User: The target is the EIIA component of the ascorbate-specific PTS system from Pseudoclavibacter, possibly one domain of it: MNAQATPELQFDSTSVRLAEHALDWRQAVGQMGELLAERGFAKSGYTSNMVRVIERFGPYVVVGPGVALVHARPGEETIENGLAVITYPEGVGFGHARYDPVRVVVGMTATSASEHLKLIAALAKTFDNDAVLGELIAAASPESLVELLKPRLVAAGLLVA

The starting design is a nanobody: QVQLQESGGGLVQAGGSLRLSCAASGQISSIDVMGWFRQAPGKEREFVALIFWRIAYPYYADSVQGRFTISRDNAETTVYLQMNSLKPEDTAVYYCAAVTYFDGIDPSDWDYWGQGTQVTVSS

Computed backbone of the complex, before any changes:
């Protein structure tokens, strides 16, 4: 078997925006799409793809108390494997009966379905820890948020230390 | 260890629906992801749908997107595959599978398998 080299996940403090505001989930997803595009992880059409995922599947993007993972399938609008985070101290309604309001929106891009699912798996394990979720919501700087997540992504084989 | 038991397969006409069930027992707290694969005669086993166990997050193969729905019960012991708008090309043995450390949708990466249940879609 000739395994493909895993493309490196792009994630640093320029992928993080703290203390943003959104009127609704559409605006929050729009802000995430802008950040992913600004970072060069996706083209502008990726925003529409993420919105369609939420319209079709509803609140499944809300994966824990106050946390949403927004994404779309790899395709023509994806450029790099990337991760971005925006925090919303006042919360944003995504429609989840138990976990709303959302205060952390994590956006992700992947160049293949395999990479996409590996990233989801790593983040799902991260959000299975209430202390981590609280620290993400309370992060004082983009750098501190990256320091919180990066060791977990390294442990999952998605980043190099 | 984890044991998986499928049920719900059968014969259905094109356009019809079936609901598959998979009961999990044993060390189910160790499960990371559960899912469904299928194998048509003469073909490789292929991914159909999965659900991340703890967060109930579903993911689907392109060929079934919008037609199939994977879910789990509140007790987290049974996984379902609701199959709507069935086509003859959906005919296959459907396998429930589980994995304790998710590393992709290749069948060789999955730890536990049920015995399979036949789904036949006639035209």
């Amino acid at each position: 078997m000739n395994a493909q080299a895993t493309p490196e996940l792009q994630f640093d403090s320029t992928s993080v925006r703290l203390a943003e505001h959104a009127l609704d989930w559409r605006q929050a997803v729009g802000q995430m799409g802008e950040l992913l595009a600004e970072r060069g992880f996706a083209k502008s059409g990726y925003t529409s793809n993420m919105v369609r995922v939420i319209e079709r599947f509803g609140p499944y993007v809300v994966v824990g108390p106050g946390v949403a993972l927004v994404h779309a399938r790899p395709g023509e609008e994806t450029i790099e494997n990337g991760l971005a985070v925006i925090t919303y101290p006042e919360g944003v309604g995504f429609g989840h009966a138990r976990y709303d309001p959302v205060r952390v929106v994590v956006g992700m891009t992947a160049t293949s379905a395999s990479e996409h699912l590996k990233l989801i798996a790593a983040l799902a394990k991260t959000f299975d820890n209430d202390a981590v979720l609280g620290e993400l919501i309370a992060a004082a700087s983009p750098e501190s948020l990256v320091e919180l997540l990066k060791p977990r992504l390294v442990a999952a084989g998605l980043l190099v230390a | 260890q984890v044991q998986l038991q499928e049920s719900g397969g059968g014969l259905v006409q094109a356009g019809g629906s079936l609901r598959l069930s998979c009961a999990a027992s044993g060390q189910i707290s160790s499960i990371d992801v559960m899912g469904w694969f299928r194998q048509a005669p003469g073909k490789e086993r292929e991914f159909v749908a999965l659900i991340f166990w703890r967060i109930a997050y579903p993911y689907y193969a392109d060929s079934v997107q919008g037609r199939f729905t994977i879910s789990r019960d509140n007790a987290e012991t049974t996984v379902y595959l609701q199959m709507n708008s069935l086509k003859p090309e959906d005919t296959a043995v459907y396998y429930c599978a589980a994995v304790t450390y998710f590393d992709g949708i290749d069948p060789s990466d999955w730890d536990y398998w049920g015995q399979g249940t036949q789904v036949t879609v006639s035209s």

How does it sit on the target?

Advisor: Mainly through CDR2, whose F52, I55, Y57 and Y59 cover a patch including target V63, H71, R73, L117, I120 and A121. F102 of CDR3 also rests on target L117 and A121. Binder D32, R54, D62 and D103 form salt bridges with target K125, D128, R73 and K118, respectively. Numbering is sequential along each chain, with no antibody scheme. All structures and changes in binding here are computed, not measured.

User: What does Y59→A do to predicted binding?

Advisor: Decline. Binder Y59 lies against target R73 and L117, and with alanine the candidate has no reliable pose. A methyl probably cannot fill the ring's space. The starting design remains the parent, the best design so far.

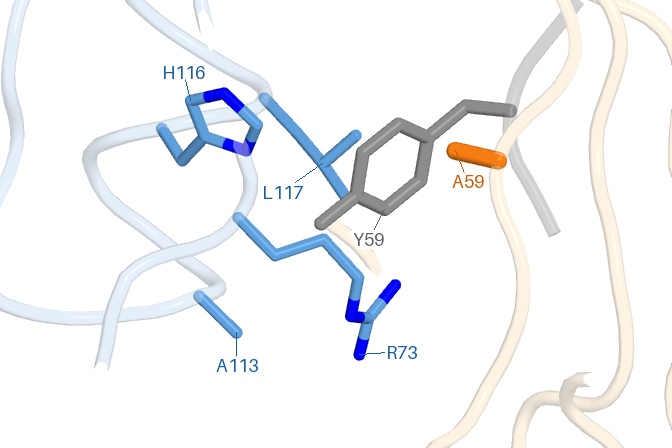
Y59→A near target R73, A113, H116 and L117, with the old side chain gray, the new one orange and target residues blue. Only one of the repeated predictions is pictured each time, with dashes for its possible hydrogen bonds; some don't hold up in repeat predictions, and the text doesn't count them.

User: Is a candidate with P58→D and D103→N tighter or looser than the parent?

Advisor: Tighter, as predicted, and both mutations are kept. Binder position 58 trades packing against target Y60 for a salt bridge and backbone hydrogen bond with R73, while position 103 loses its bridge to K118. The pose shifts, bringing binder A56 onto target F57 and Y60 and breaking binder D62's bridge to R73. Neither mutation can be credited alone.

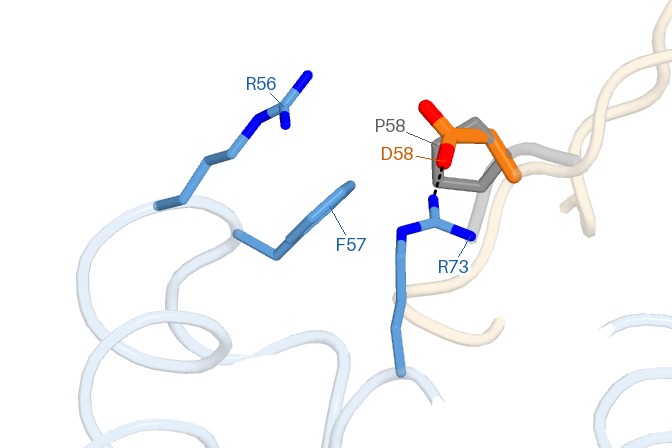
P58→D near target R56, F57 and R73, with the old binder overlaid on the new pose.

User: Characterise the outcome of A56→G.

Advisor: Improved predicted binding, making this the parent. This CDR2 position gives up its contacts with target F57, Y60 and V61, while binder R54 gains a hydrogen bond to the backbone of target A124 and binder Y59 meets R73. Glycine's flexibility may let its neighbours settle better.

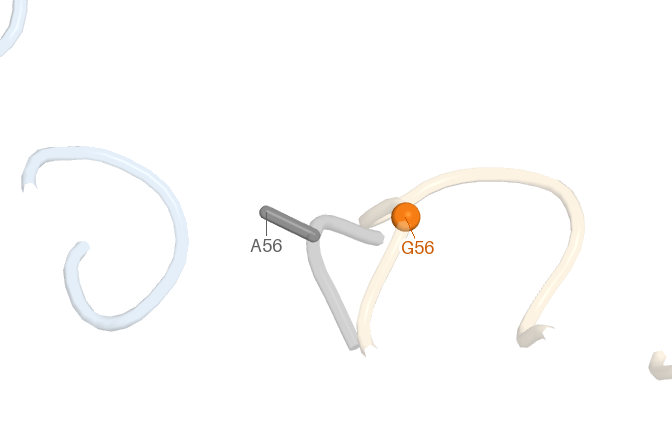
A56→G, with the old binder overlaid on the new pose.

User: A verdict on F52→L?

Advisor: Decline in predicted binding, so the parent stays. Leucine keeps target I120 and A121 but loses L117, plausibly because it is smaller. Binder R54 also loses its hydrogen bonds to the target backbone.

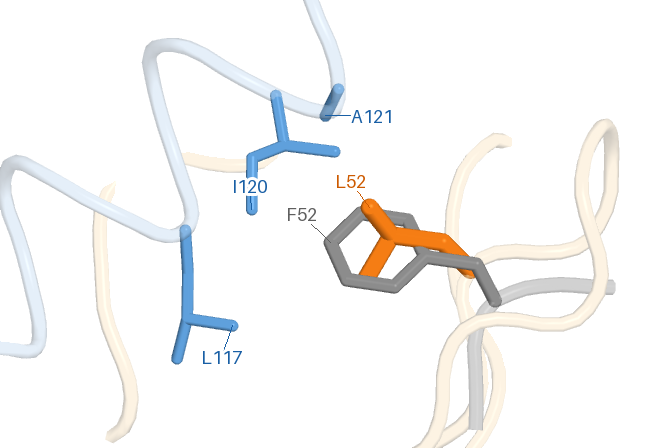
F52→L beside target L117, I120 and A121.

User: Tighter or looser with R54→K, F102→L and N103→E?

Advisor: Looser, by prediction, and none is kept. Lysine loses arginine's salt bridge to target D128 and its hydrogen bonds to the backbone of V63 and A124. Binder L102 holds target L117 but drops K118 and A121, and E103 only grazes the target. Any of these could contribute.

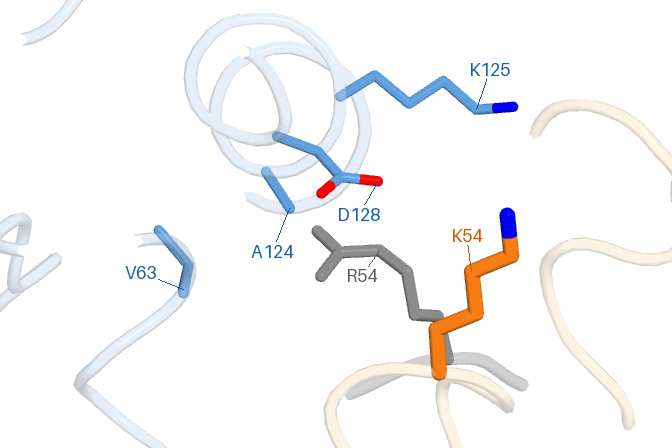
R54→K with target V63, A124, K125 and D128.

User: How does I105→M fare?

Advisor: Binding is predicted to improve, and the mutation carries forward. In CDR3, isoleucine hardly reaches target L117, whereas methionine packs against both A113 and L117. Its longer, flexible chain probably suits this nonpolar helix face. Binder T100 also gains a backbone hydrogen bond to target K125.

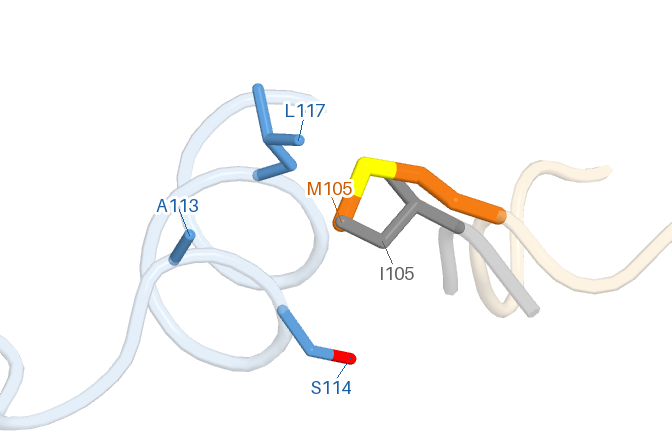
I105→M beside target A113, S114 and L117.

User: Briefly, what follows from L50→I with Y59→K?

Advisor: A steep predicted decline; the parent stands. Binder L50 brushes target L117 in the parent, and Y59 covers R73, A113 and L117, but the candidate finds no dependable pose. Replacing a ring with a positive charge beside target R73 is a plausible cause, though it is not isolated.

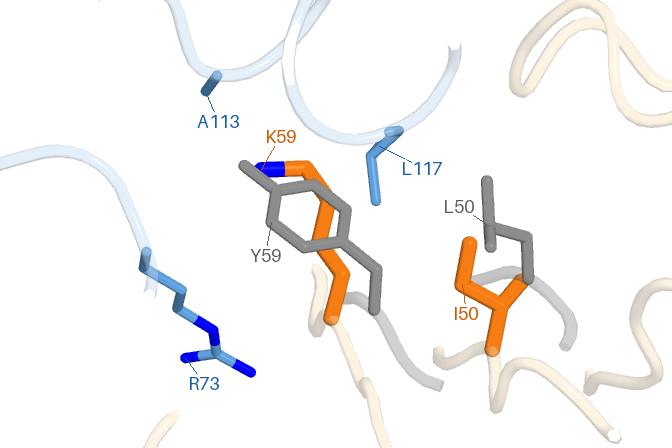
Y59→K and L50→I near target R73, A113 and L117.

User: Do F52→L, Y59→W and G104→S together tighten or loosen binding?

Advisor: They are predicted to tighten it, and all three enter the parent. Tryptophan keeps tyrosine's contacts and adds target H116, which also gains a hydrogen bond from binder Y57. Binder L52 again loses target L117, and S104, like glycine, only skims target S114. Since F52→L alone fares worse, the larger ring may be compensating, but the gain belongs to the combination.

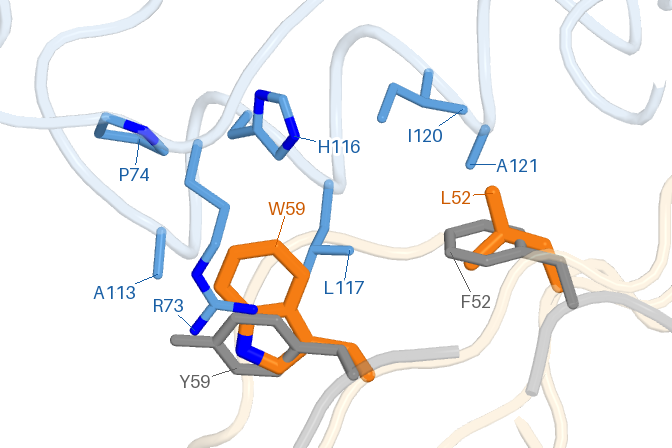
Y59→W and F52→L among target R73, P74, A113, H116, L117, I120 and A121.

User: Characterise F102→V.

Advisor: Severely impaired binding in the prediction, so it is dropped. Binder F102 lies across target L117 and K118, and with valine no convincing pose emerges. A short, branched side chain probably cannot span that stretch of helix.

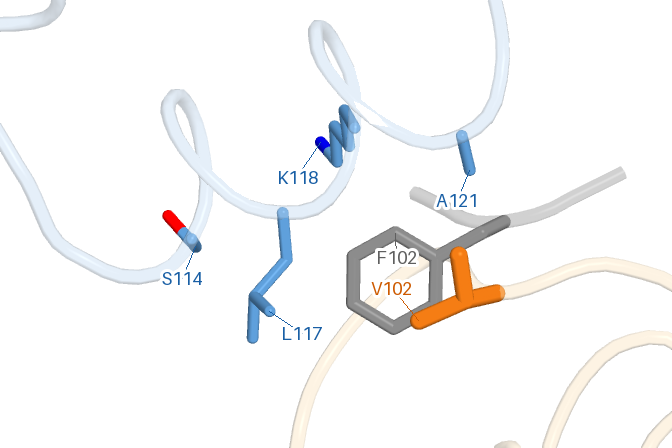
F102→V near target S114, L117, K118 and A121.

User: And V33→A?

Advisor: Improvement, as modelled, giving a new parent. Neither residue at this CDR1 position contacts the target steadily. Elsewhere, binder L52 swaps target A121 for L117 and binder Y57 gains target F57, but some packing is lost and binder R54 nears the like-charged target K125. The contacts do not clearly explain the gain.

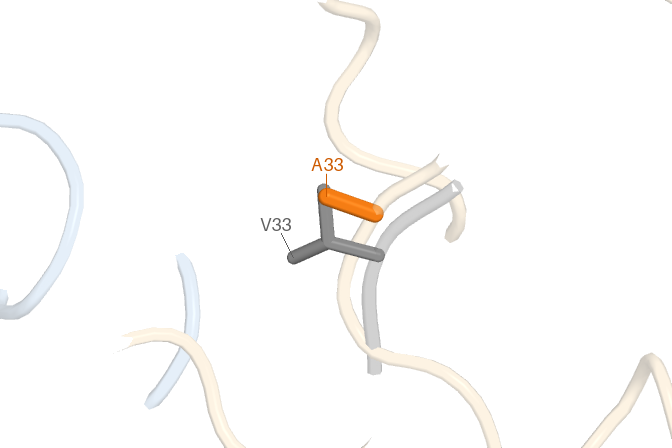
V33→A in the binder.

User: Is Y101→V tighter or looser?

Advisor: Neither; predicted affinity is close to the parent's, which stays. This CDR3 tyrosine only brushes target K125, and valine makes no lasting contact, so there seems little to lose.

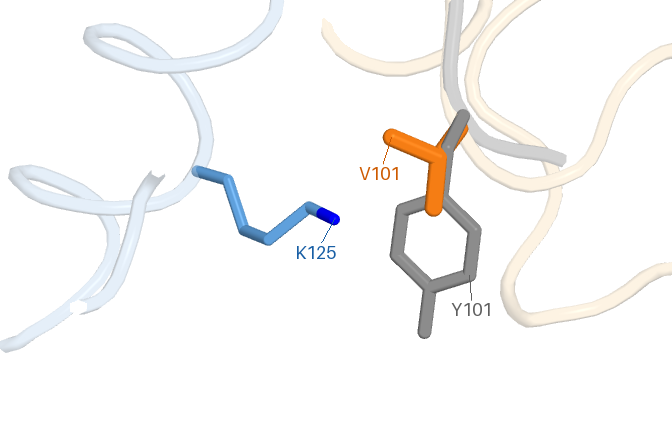
Y101→V near target K125.

User: What is the outcome of Y57→Q?

Advisor: Impaired predicted binding, so tyrosine stays. Its ring sits against target F57, H71, L117 and I120, with a hydrogen bond to H116. Glutamine retains target F57 and hydrogen-bonds to H71, which apparently cannot replace that broad packing and the H116 bond.

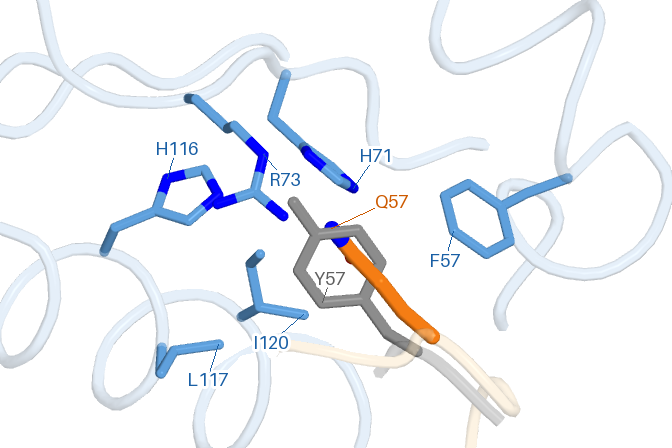
Y57→Q among target F57, H71, R73, H116, L117 and I120.

User: Sum up L52→N, Y57→F and F102→Y together.

Advisor: A large predicted decline, and all are discarded. All three parent residues pack against target L117, and the candidate has no trustworthy pose. Polar groups added at binder 52 and 102 may suit that surface poorly, and position 57 loses its hydroxyl, but the effects cannot be separated.

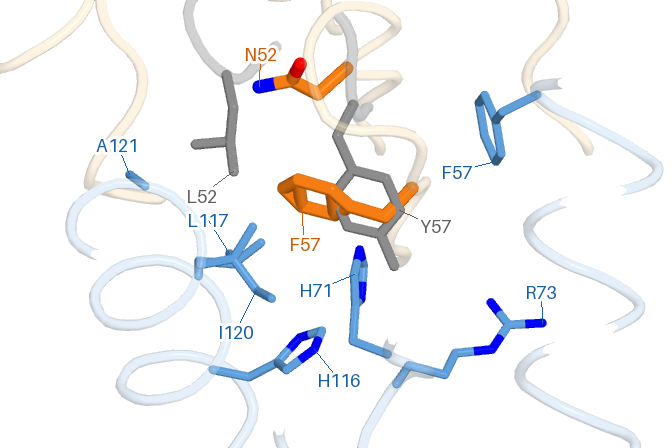
Y57→F and L52→N near target F57, H71, R73, H116, L117, I120 and A121.

User: Tighter or looser with D58→T?

Advisor: Neither; computed affinity is about level, and the parent stays. Binder D58, by now paired with target R56, gives way to a threonine with no stable contact. That salt bridge appears to add little, as is common for exposed charge pairs.

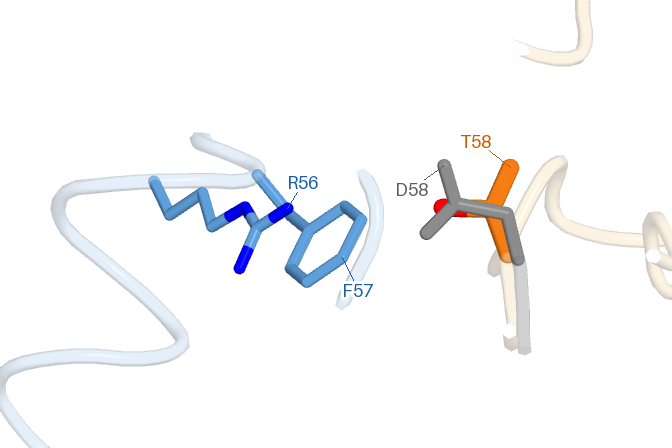
D58→T beside target R56 and F57.

User: Characterise I31→T.

Advisor: Essentially unchanged predicted binding, so it is not adopted. Neither side chain at this CDR1 position holds the target, although binder L52 regains target A121.

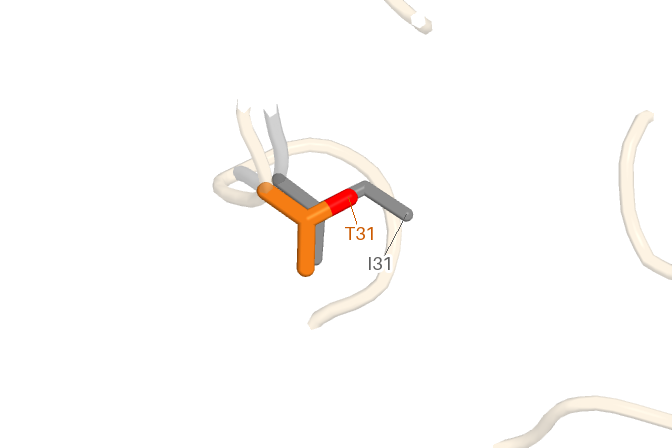
I31→T in the binder.

User: What effect does Y101→F have?

Advisor: None to speak of in the prediction, and the parent remains. Phenylalanine grazes target K125, as tyrosine does, and also A156. As with valine, this suggests binder position 101 is peripheral.

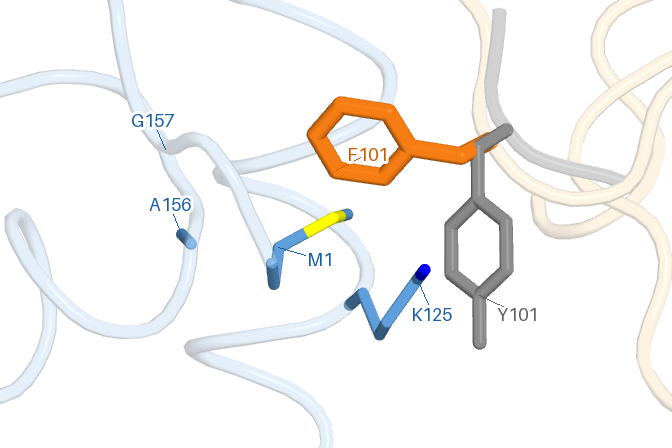
Y101→F near target M1, K125, A156 and G157.

User: Is I31→S with Y57→F tighter or looser?

Advisor: Far looser, by prediction, and neither is kept. The new ring still meets target H71, L117 and I120, but loses target F57 and the hydrogen bond to H116. Binder D58's salt bridge also goes. Because binder position 31 makes no steady contact and tolerates threonine, the missing hydroxyl is the likelier cause, though serine may contribute.

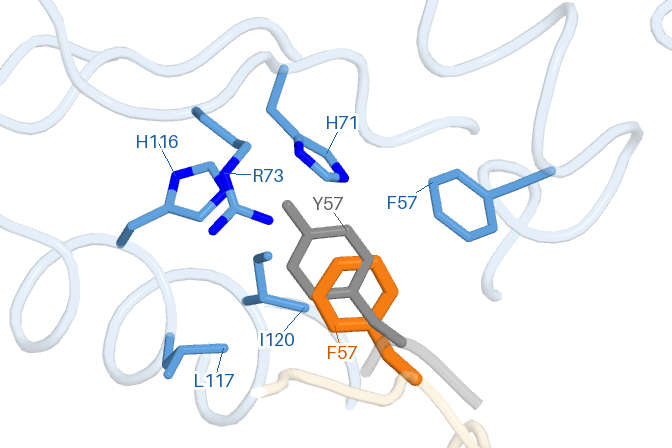
Y57→F among target F57, H71, R73, H116, L117 and I120.

User: Which design is best overall?

Advisor: The one carrying V33→A, F52→L, A56→G, P58→D, Y59→W, D103→N, G104→S and I105→M, predicted to bind far better than the start, with a confidently modelled interface: QVQLQESGGGLVQAGGSLRLSCAASGQISSIDAMGWFRQAPGKEREFVALILWRIGYDWYADSVQGRFTISRDNAETTVYLQMNSLKPEDTAVYYCAAVTYFNSMDPSDWDYWGQGTQVTVSS

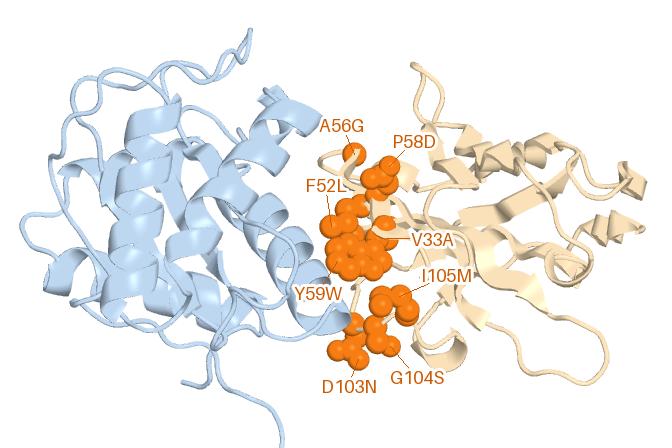
The final complex, with the target pale blue, the binder pale orange and side chains that differ from the start as orange spheres.

User: What does this target want from a binder?

Advisor: The predictions favor broad nonpolar coverage of the target helix around A113, L117 and I120. On the binder, that means tyrosine at 57, offering both packing and a hydrogen bond to target H116; a large aromatic at 59; phenylalanine at 102; and methionine's reach at 105. Hydrophobic residues at 52 and 55 complete the patch, though leucine at 52 comes out ahead only alongside other mutations. Small residues at 33 and 56 are favored, apparently indirectly.

At the rim, binder D32 pairs with target K125, and binder N103 hydrogen-bonds to target K118. Binder positions 31, 58 and 101 tolerate the single mutations tried. The predictions disfavor losing the rings at 57, 59 or 102 and, less certainly, removing the hydroxyl at 57, making 52 polar or placing a positive charge beside target R73.